How does a binder grip a helical surface where glutamates and arginines lie close together, among polar glutamines and a few hydrophobic side chains? A charge that suits one neighbour may repel the next. That is the problem posed by our target, prefoldin subunit beta from the TACK group, and our binder is a nanobody. Every complex here is a computed model, and every binding outcome a prediction drawn from it rather than a measurement.

Here is the target: MEREPELPPEIREQLTRLQQLQQTLQAIVTQKQQLELEKAEIEKASSELEKSAEGTTVYKNIGNILIKSERQKLLDELKERRELTETRVTVLGKQEERTRTRLTELQQKLQSRFGSQTESK

And the starting nanobody: EVQLVESGGGVVQPGGSLRLSCAASGFTFSRSIMSWVRQAPGKGPEWVSWITLDGPLKFYADSVKGRFTISRDNSKNTLYLQMNSLRPEDTALYYCATDFSGPFDDDSSSQGTLVTVSS

This is the structural model for those sequences.
Amino acid sequence: MEREPELPPEIREQLTRLQQLQQTLQAIVTQKQQLELEKAEIEKASSELEKSAEGTTVYKNIGNILIKSERQKLLDELKERRELTETRVTVLGKQEERTRTRLTELQQKLQSRFGSQTESK
Amino acid sequence: EVQLVESGGGVVQPGGSLRLSCAASGFTFSRSIMSWVRQAPGKGPEWVSWITLDGPLKFYADSVKGRFTISRDNSKNTLYLQMNSLRPEDTALYYCATDFSGPFDDDSSSQGTLVTVSS
Repeated sequence: MEREPELPPEIREQLTRLQQLQQTLQAIVTQKQQLELEKAEIEKASSELEKSAEGTTVYKNIGNILIKSERQKLLDELKERRELTETRVTVLGKQEERTRTRLTELQQKLQSRFGSQTESK
Repeated sequence: EVQLVESGGGVVQPGGSLRLSCAASGFTFSRSIMSWVRQAPGKGPEWVSWITLDGPLKFYADSVKGRFTISRDNSKNTLYLQMNSLRPEDTALYYCATDFSGPFDDDSSSQGTLVTVSS
């Protein structure tokens, strides 16, 4: 009576979910790379600031404007930023693991369906 | 068992706005990537948006970018789609889906919510 397209709607949905998981995984990896770069910059700034003498005049960049600051206050701010960045990397790591697990499960599900995928019935 | 109940559809004029909701139960909502799928009359399904577990990454089809906003509230097990600047081509039956279950699975009981954009 009806002639199915080459793939059943359920299979097309699952293939679309596979593509979505792959795009999501790529976005997570990219965001993690950006946060790792930020972490390295924070660590370098902290290290250079720790080498400076107590009482050294320091500036921080806010919106491309340099604002005078205090050495210890800036060190404390950098520590807080580092901790926040580390937490964000950890959260993305958990999302990456979950996404890879779901991707593997879906790939296995699709592989088991190929042998039973007969459209002309 | 997974249950997804969509609501918030209706009839609006072009340029109008609607907010869709999806109440979820039967699975750990906060551990699932959630998505919105729509199917216009006589057309195949289109995945229009999806969102990661705690919502920092959001994805949109080009056809809805800048007009639709996906969000989630994990404390209420609810997924949302804010639709602004609606156009007649947004007319469709809208469904939510998880990363492991969707409206076109053999065992799906999802009803969707109808959005009609017409003058």

Numbering runs sequentially along each chain, with no antibody scheme. Each step edits the best design so far, which we call the parent.

We begin with P56A/L57V/F104Y. The binder's Pro56 grazes target Gln95, Leu57 rests on target Ile28, and Phe104 lies against target Glu13, adding a backbone hydrogen bond. Our model estimates that these edits diminish binding. No reliable pose emerges. The shorter valine may fall short of Ile28, but any of the three could be responsible.

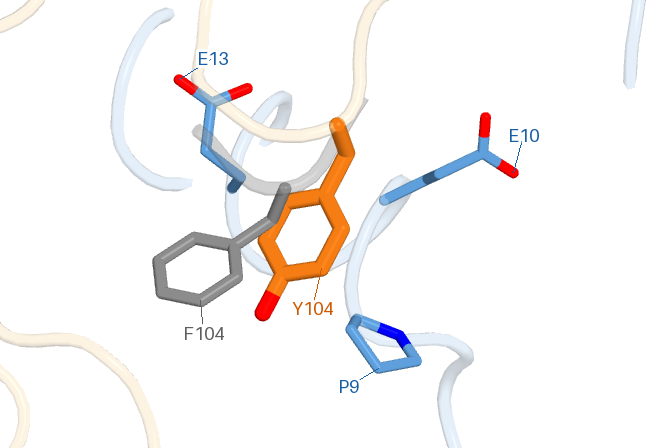
F104Y near target Pro9, Glu10 and Glu13, with the old side chain gray, the new one orange and target residues blue. The close-ups each come from a single predicted structure, whose polar contacts are dashed; a bond that most other predictions lack is treated as absent in the text.

Next is R31K/P56A. Binder Arg31 hydrogen-bonds through its backbone to target Arg98, bringing two positive charges together, while Pro56 skims target Gln95. The predicted outcome is a binder likely tighter than the parent, and both edits carry forward. Lys31 keeps the bond, Ala56 makes no lasting contact, and binder Gly102 gains a backbone bond to target Glu13. Lysine may ease the repulsion, or losing proline may relax the loop.

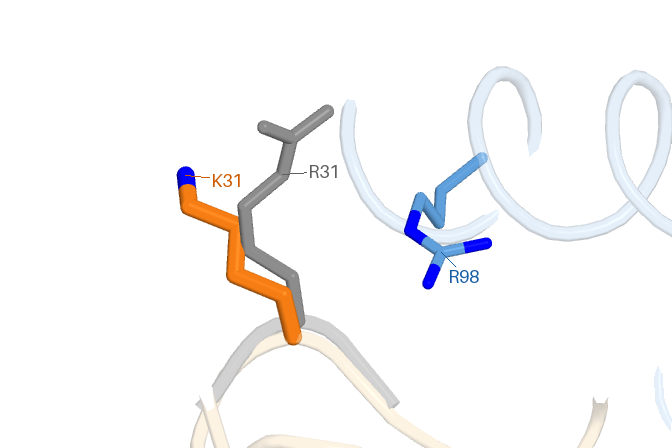
R31K beside target Arg98.

In A56Q/S101Q/P103N, binder Ala56 starts with no steady partner, Ser101 brushes target Glu13 and Arg17, and Pro103 brushes Glu13. In the model, this variant seems to bind far less strongly than the parent. Its placement is uncertain; perhaps these lightly touching residues maintain loop shape.

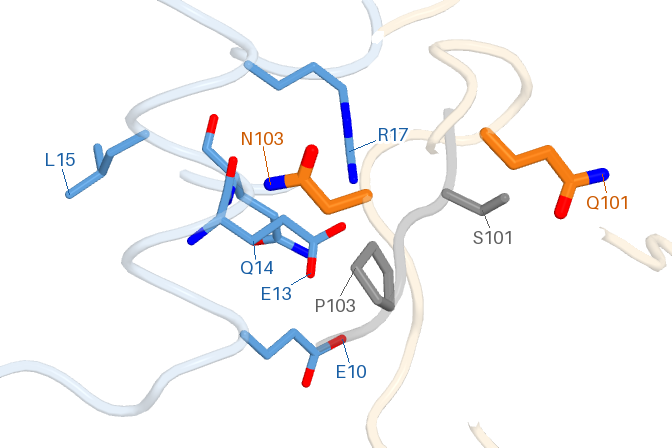
P103N and S101Q laid onto the parent's pose, near target Glu13, Gln14 and Arg17.

Now take L53P/A56T/G102R. Binder Leu53 leans on target Gln95, Ala56 is free, and Gly102 has its backbone bond to target Glu13. If these edits go ahead, the parent is expected to remain the better binder. Thr56 hydrogen-bonds to target Gln31, which binder Leu57 now touches, and the new arginine forms a salt bridge with Glu13, though close to target Arg17. But the pose shifts: binder Trp47 loses target Glu13 and Thr16, and binder Trp50 loses target Gln23. The lost packing plausibly outweighs the gains.

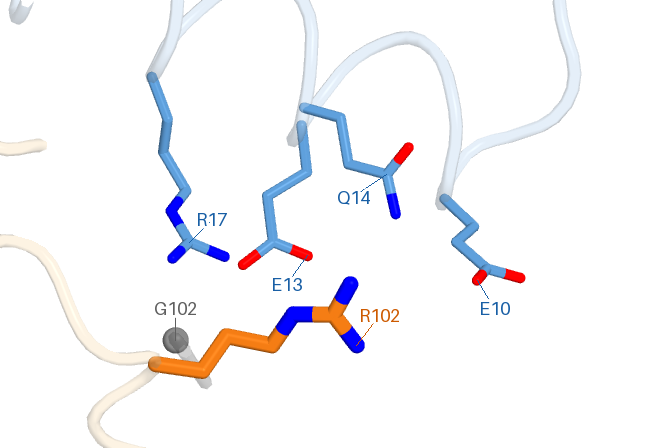
G102R among target Glu10, Glu13, Gln14 and Arg17.

F59V/F104L replaces two binder rings, Phe59 on target Thr24 and Ala27, and Phe104 on target Pro9 and Glu13. For this pair, predicted binding is far lower. No dependable pose results, and smaller aliphatic side chains may cover these patches poorly.

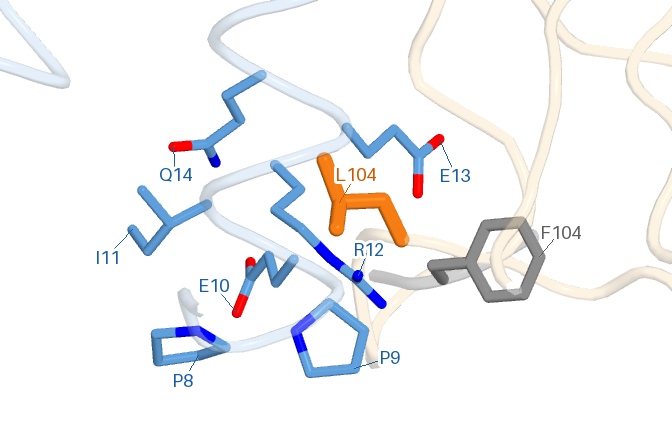
F104L laid onto the parent's pose, near target Pro9, Glu10 and Glu13.

With S32T/D105S/D106T we turn to charge. Binder Ser32 grazes target Arg98. Both binder aspartates sit near target Glu10, and Asp105 also approaches target Glu13, bonding to it through the backbone. Our model estimates that the edits sharply diminish binding. It cannot place the variant confidently. Removing like charges might have helped, so the old contacts offer little explanation.

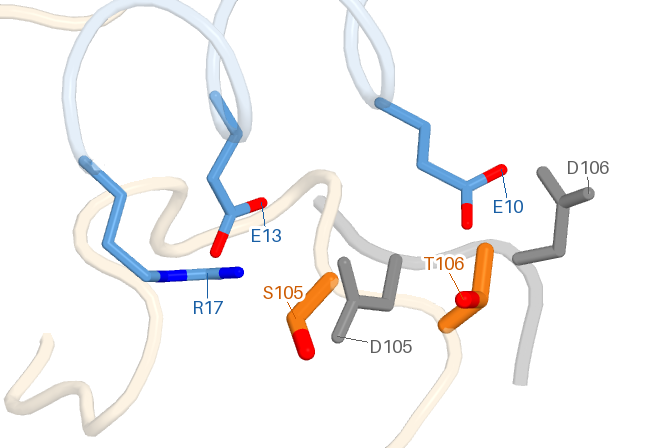
D105S and D106T laid onto the parent's pose, near target Glu10, Glu13 and Arg17.

The next step is F59V alone, at the binder ring covering target Thr24 and Ala27. The computed outcome is a binder likely much looser than the parent. This one edit is enough to leave the pose unresolved, probably because valine cannot reach across those small target residues as phenylalanine does.

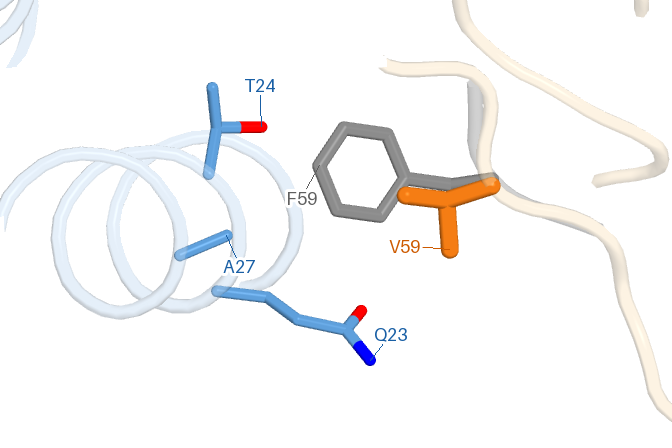
F59V laid onto the parent's pose, facing target Gln23, Thr24 and Ala27.

G102R/D106S changes binder Gly102, backbone-bonded to target Glu13, and binder Asp106, near target Glu10. The modelled variant appears to bind far less strongly than the parent, with no trustworthy pose. Both variants with arginine here have lost ground, perhaps through crowding or repulsion from target Arg17, though neither isolates it.

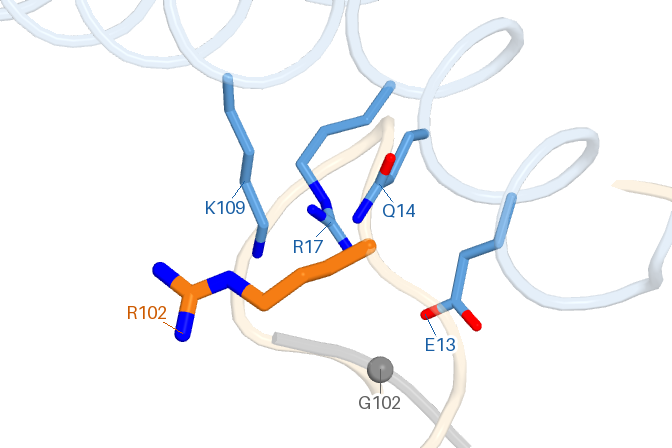
G102R laid onto the parent's pose, near target Glu13, Arg17 and Lys109.

Consider L53G/D99S. Binder Leu53 touches target Gln95, and binder Asp99 began with salt bridges to target Arg98 and Arg102. With these edits, the parent is predicted to be the better binder by far. No clear pose forms, plausibly because a packing side chain and a complementary charge disappear together.

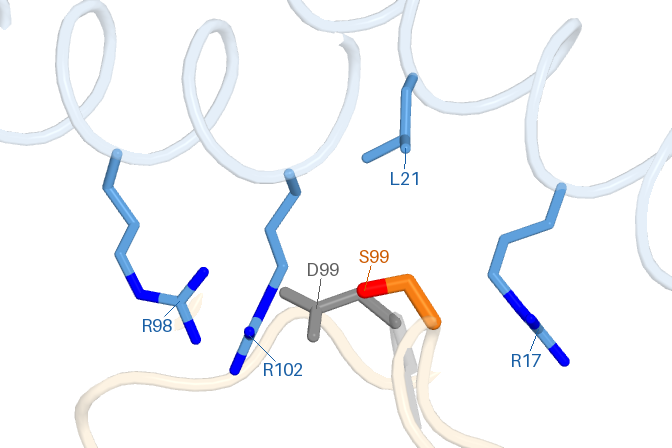
D99S laid onto the parent's pose, near target Arg17, Arg98 and Arg102.

F59H/P103R alters binder Phe59, over target Thr24 and Ala27, and binder Pro103, just reaching target Glu13. For these edits, computed binding is much lower, and the geometry is uncertain. Histidine may be too small and polar for the patch, or the loop may need proline's stiffness.

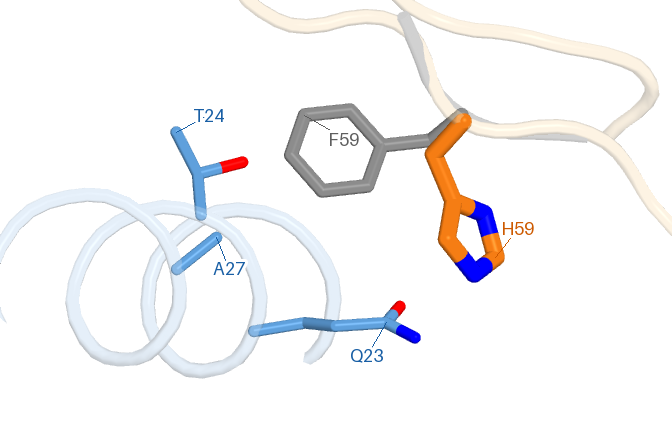
F59H laid onto the parent's pose, facing target Gln23, Thr24 and Ala27.

Then comes L53Y/D99E/D106T. Binder Leu53 meets target Gln95, Asp99 pairs with target Arg98 and Arg102, and Asp106 sits near target Glu10. Our model estimates that the combination boosts binding, so it becomes the parent. Tyr53 spreads across Gln95 and Arg98 and hydrogen-bonds to target Thr99, while binder Lys31 settles against Arg98. Glu99 still touches Arg102 but loses the salt bridges, and Thr106 only grazes Glu10. The tyrosine's wider reach and the removal of a repelling charge could both contribute.

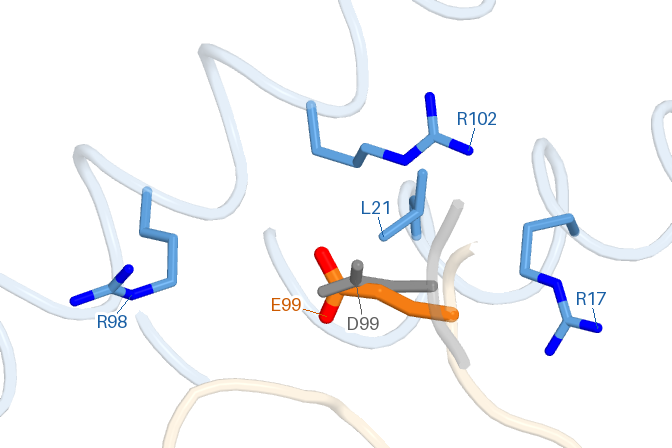
D99E among target Arg17, Leu21, Arg98 and Arg102.

In T98Y/E99Q/P103K, binder Thr98 starts with a backbone bond to target Arg17, Glu99 lies against target Arg102, and Pro103 skims target Glu13. By prediction, this variant seems to bind much less strongly than the parent. It finds no convincing pose. Added positive charge near target arginines may hurt, as may tyrosine's bulk.

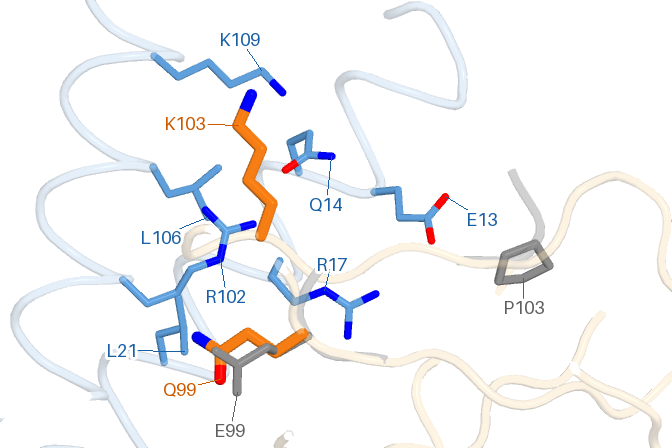
E99Q and P103K laid onto the parent's pose, near target Glu13, Arg17 and Arg102.

Y53G edits the binder side chain touching target Gln95, Arg98 and Thr99. If we make it, the parent is expected to stay far ahead. Glycine scarcely reaches Gln95, and binder Lys31 loses its packing against Arg98. So the ring appears to support a neighbouring contact as well as its own.

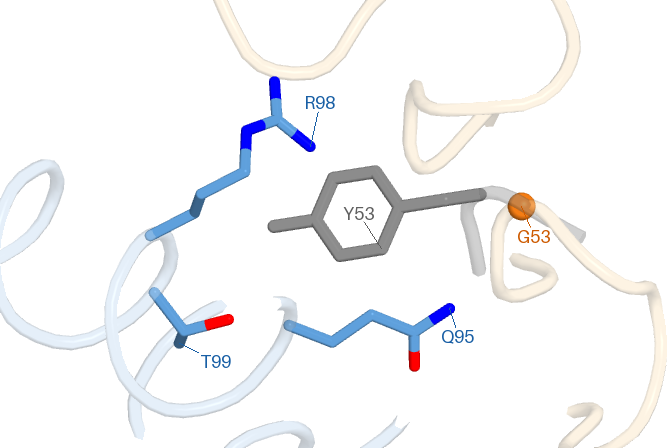
Y53G beside target Gln95, Arg98 and Thr99.

E99D shortens the binder acid resting on target Arg102 by one methylene. For E99D, predicted binding is higher, and the edit is kept. Asp99 retains the packing and restores the salt bridge to Arg102, presumably because the shorter chain positions its carboxylate better. That suggests the earlier triple edit owed its gain to L53Y, D106T or both.

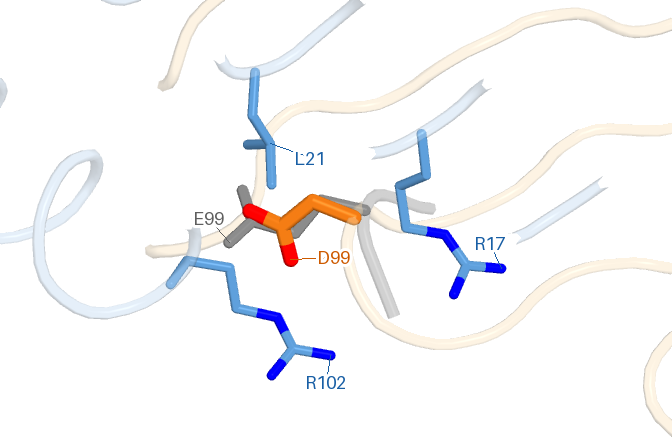
E99D beside target Arg17, Leu21 and Arg102.

Now D54N/F100K. Binder Asp54 hydrogen-bonds to target Gln95, and binder Phe100 lies against target Arg102. Our model estimates that the pair greatly diminishes binding, and offers no firm pose. Lysine would put a cation beside arginine, and asparagine may accept the hydrogen bond less well.

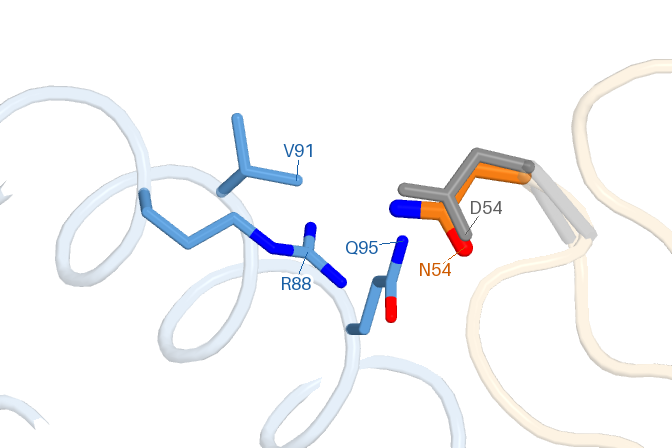
D54N laid onto the parent's pose, near target Arg88, Val91 and Gln95.

T106K puts a positive charge where binder Thr106 lightly touches target Glu10. The predicted outcome is a binder likely far looser than the parent. Lys106 finds no steady partner, binder Pro103 gains packing against target Glu13, and binder Asp105 is no longer close in charge to either glutamate. These contacts do not explain the loss.

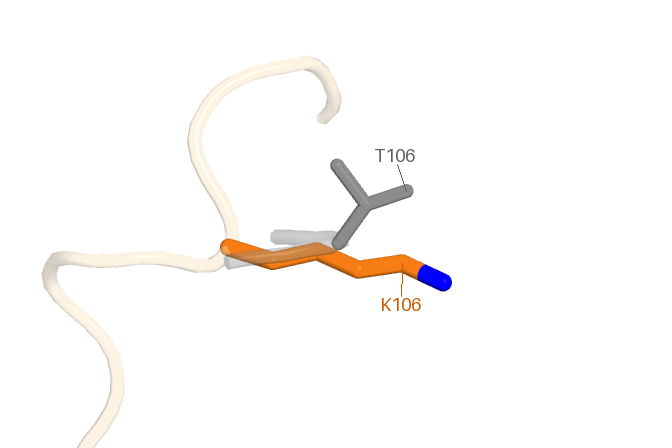
T106K with the old binder laid onto the new pose, and no target residue close enough to draw.

Y53A/F100Y/F104Y changes three binder rings: Tyr53 on target Gln95, Arg98 and Thr99, Phe100 on target Arg102, and Phe104 on target Glu13. As modelled, the variant seems to bind far less strongly than the parent, and cannot be placed reliably. Losing the ring at 53 could suffice, judging by Y53G, so the effect of the added hydroxyls remains open.

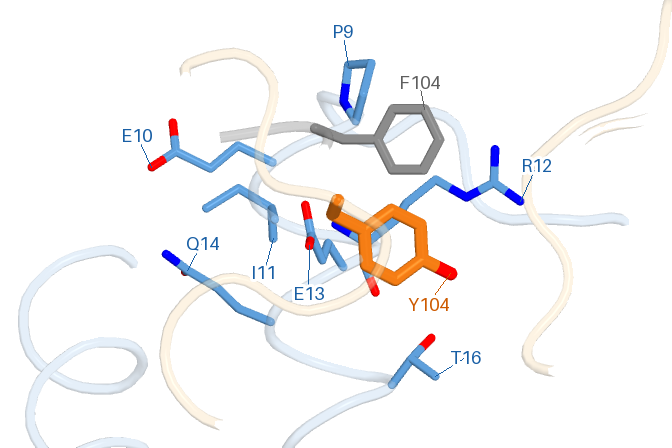
F104Y laid onto the parent's pose, near target Pro9, Glu13 and Thr16.

The best design overall is therefore the parent left by E99D. It differs from the start by R31K/L53Y/P56A/D106T and is predicted to bind far better, with moderate confidence in the modelled interface.

Here is its sequence: EVQLVESGGGVVQPGGSLRLSCAASGFTFSKSIMSWVRQAPGKGPEWVSWITYDGALKFYADSVKGRFTISRDNSKNTLYLQMNSLRPEDTALYYCATDFSGPFDTDSSSQGTLVTVSS

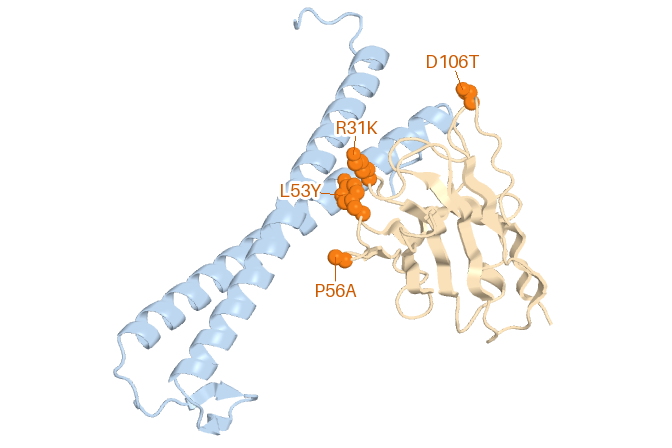
The whole final complex, target pale blue and binder pale orange, with side chains that differ from the start as orange spheres.

So what does this target want? The predictions favor broad side chains laid across its helices. Binder Trp47 covers target Glu13, Thr16 and Gln20; Trp50 meets target Gln20, Gln23 and Thr24; and Ile33, Leu57 and Phe59 share the target's Thr24, Ala27 and Ile28 patch. Single edits give the clearest support to three binder residues: phenylalanine over valine at 59, tyrosine over glycine at 53, and aspartate over glutamate at 99, facing target Arg102.

With less certainty, because they changed in groups, the predictions favor the binder's Lys31 and Ala56, Asp54 bonding to target Gln95, Phe100 against target Arg102, and a loop from Gly102 to Asp105 that offers backbone hydrogen bonds to target Glu13. They argue against shrinking the rings, removing the acid at 99, or trading tryptophan packing for new polar contacts. They also disfavor adding positive charge between binder positions 100 and 106: even at 106, near a target glutamate, neutral threonine is predicted to bind much better than lysine.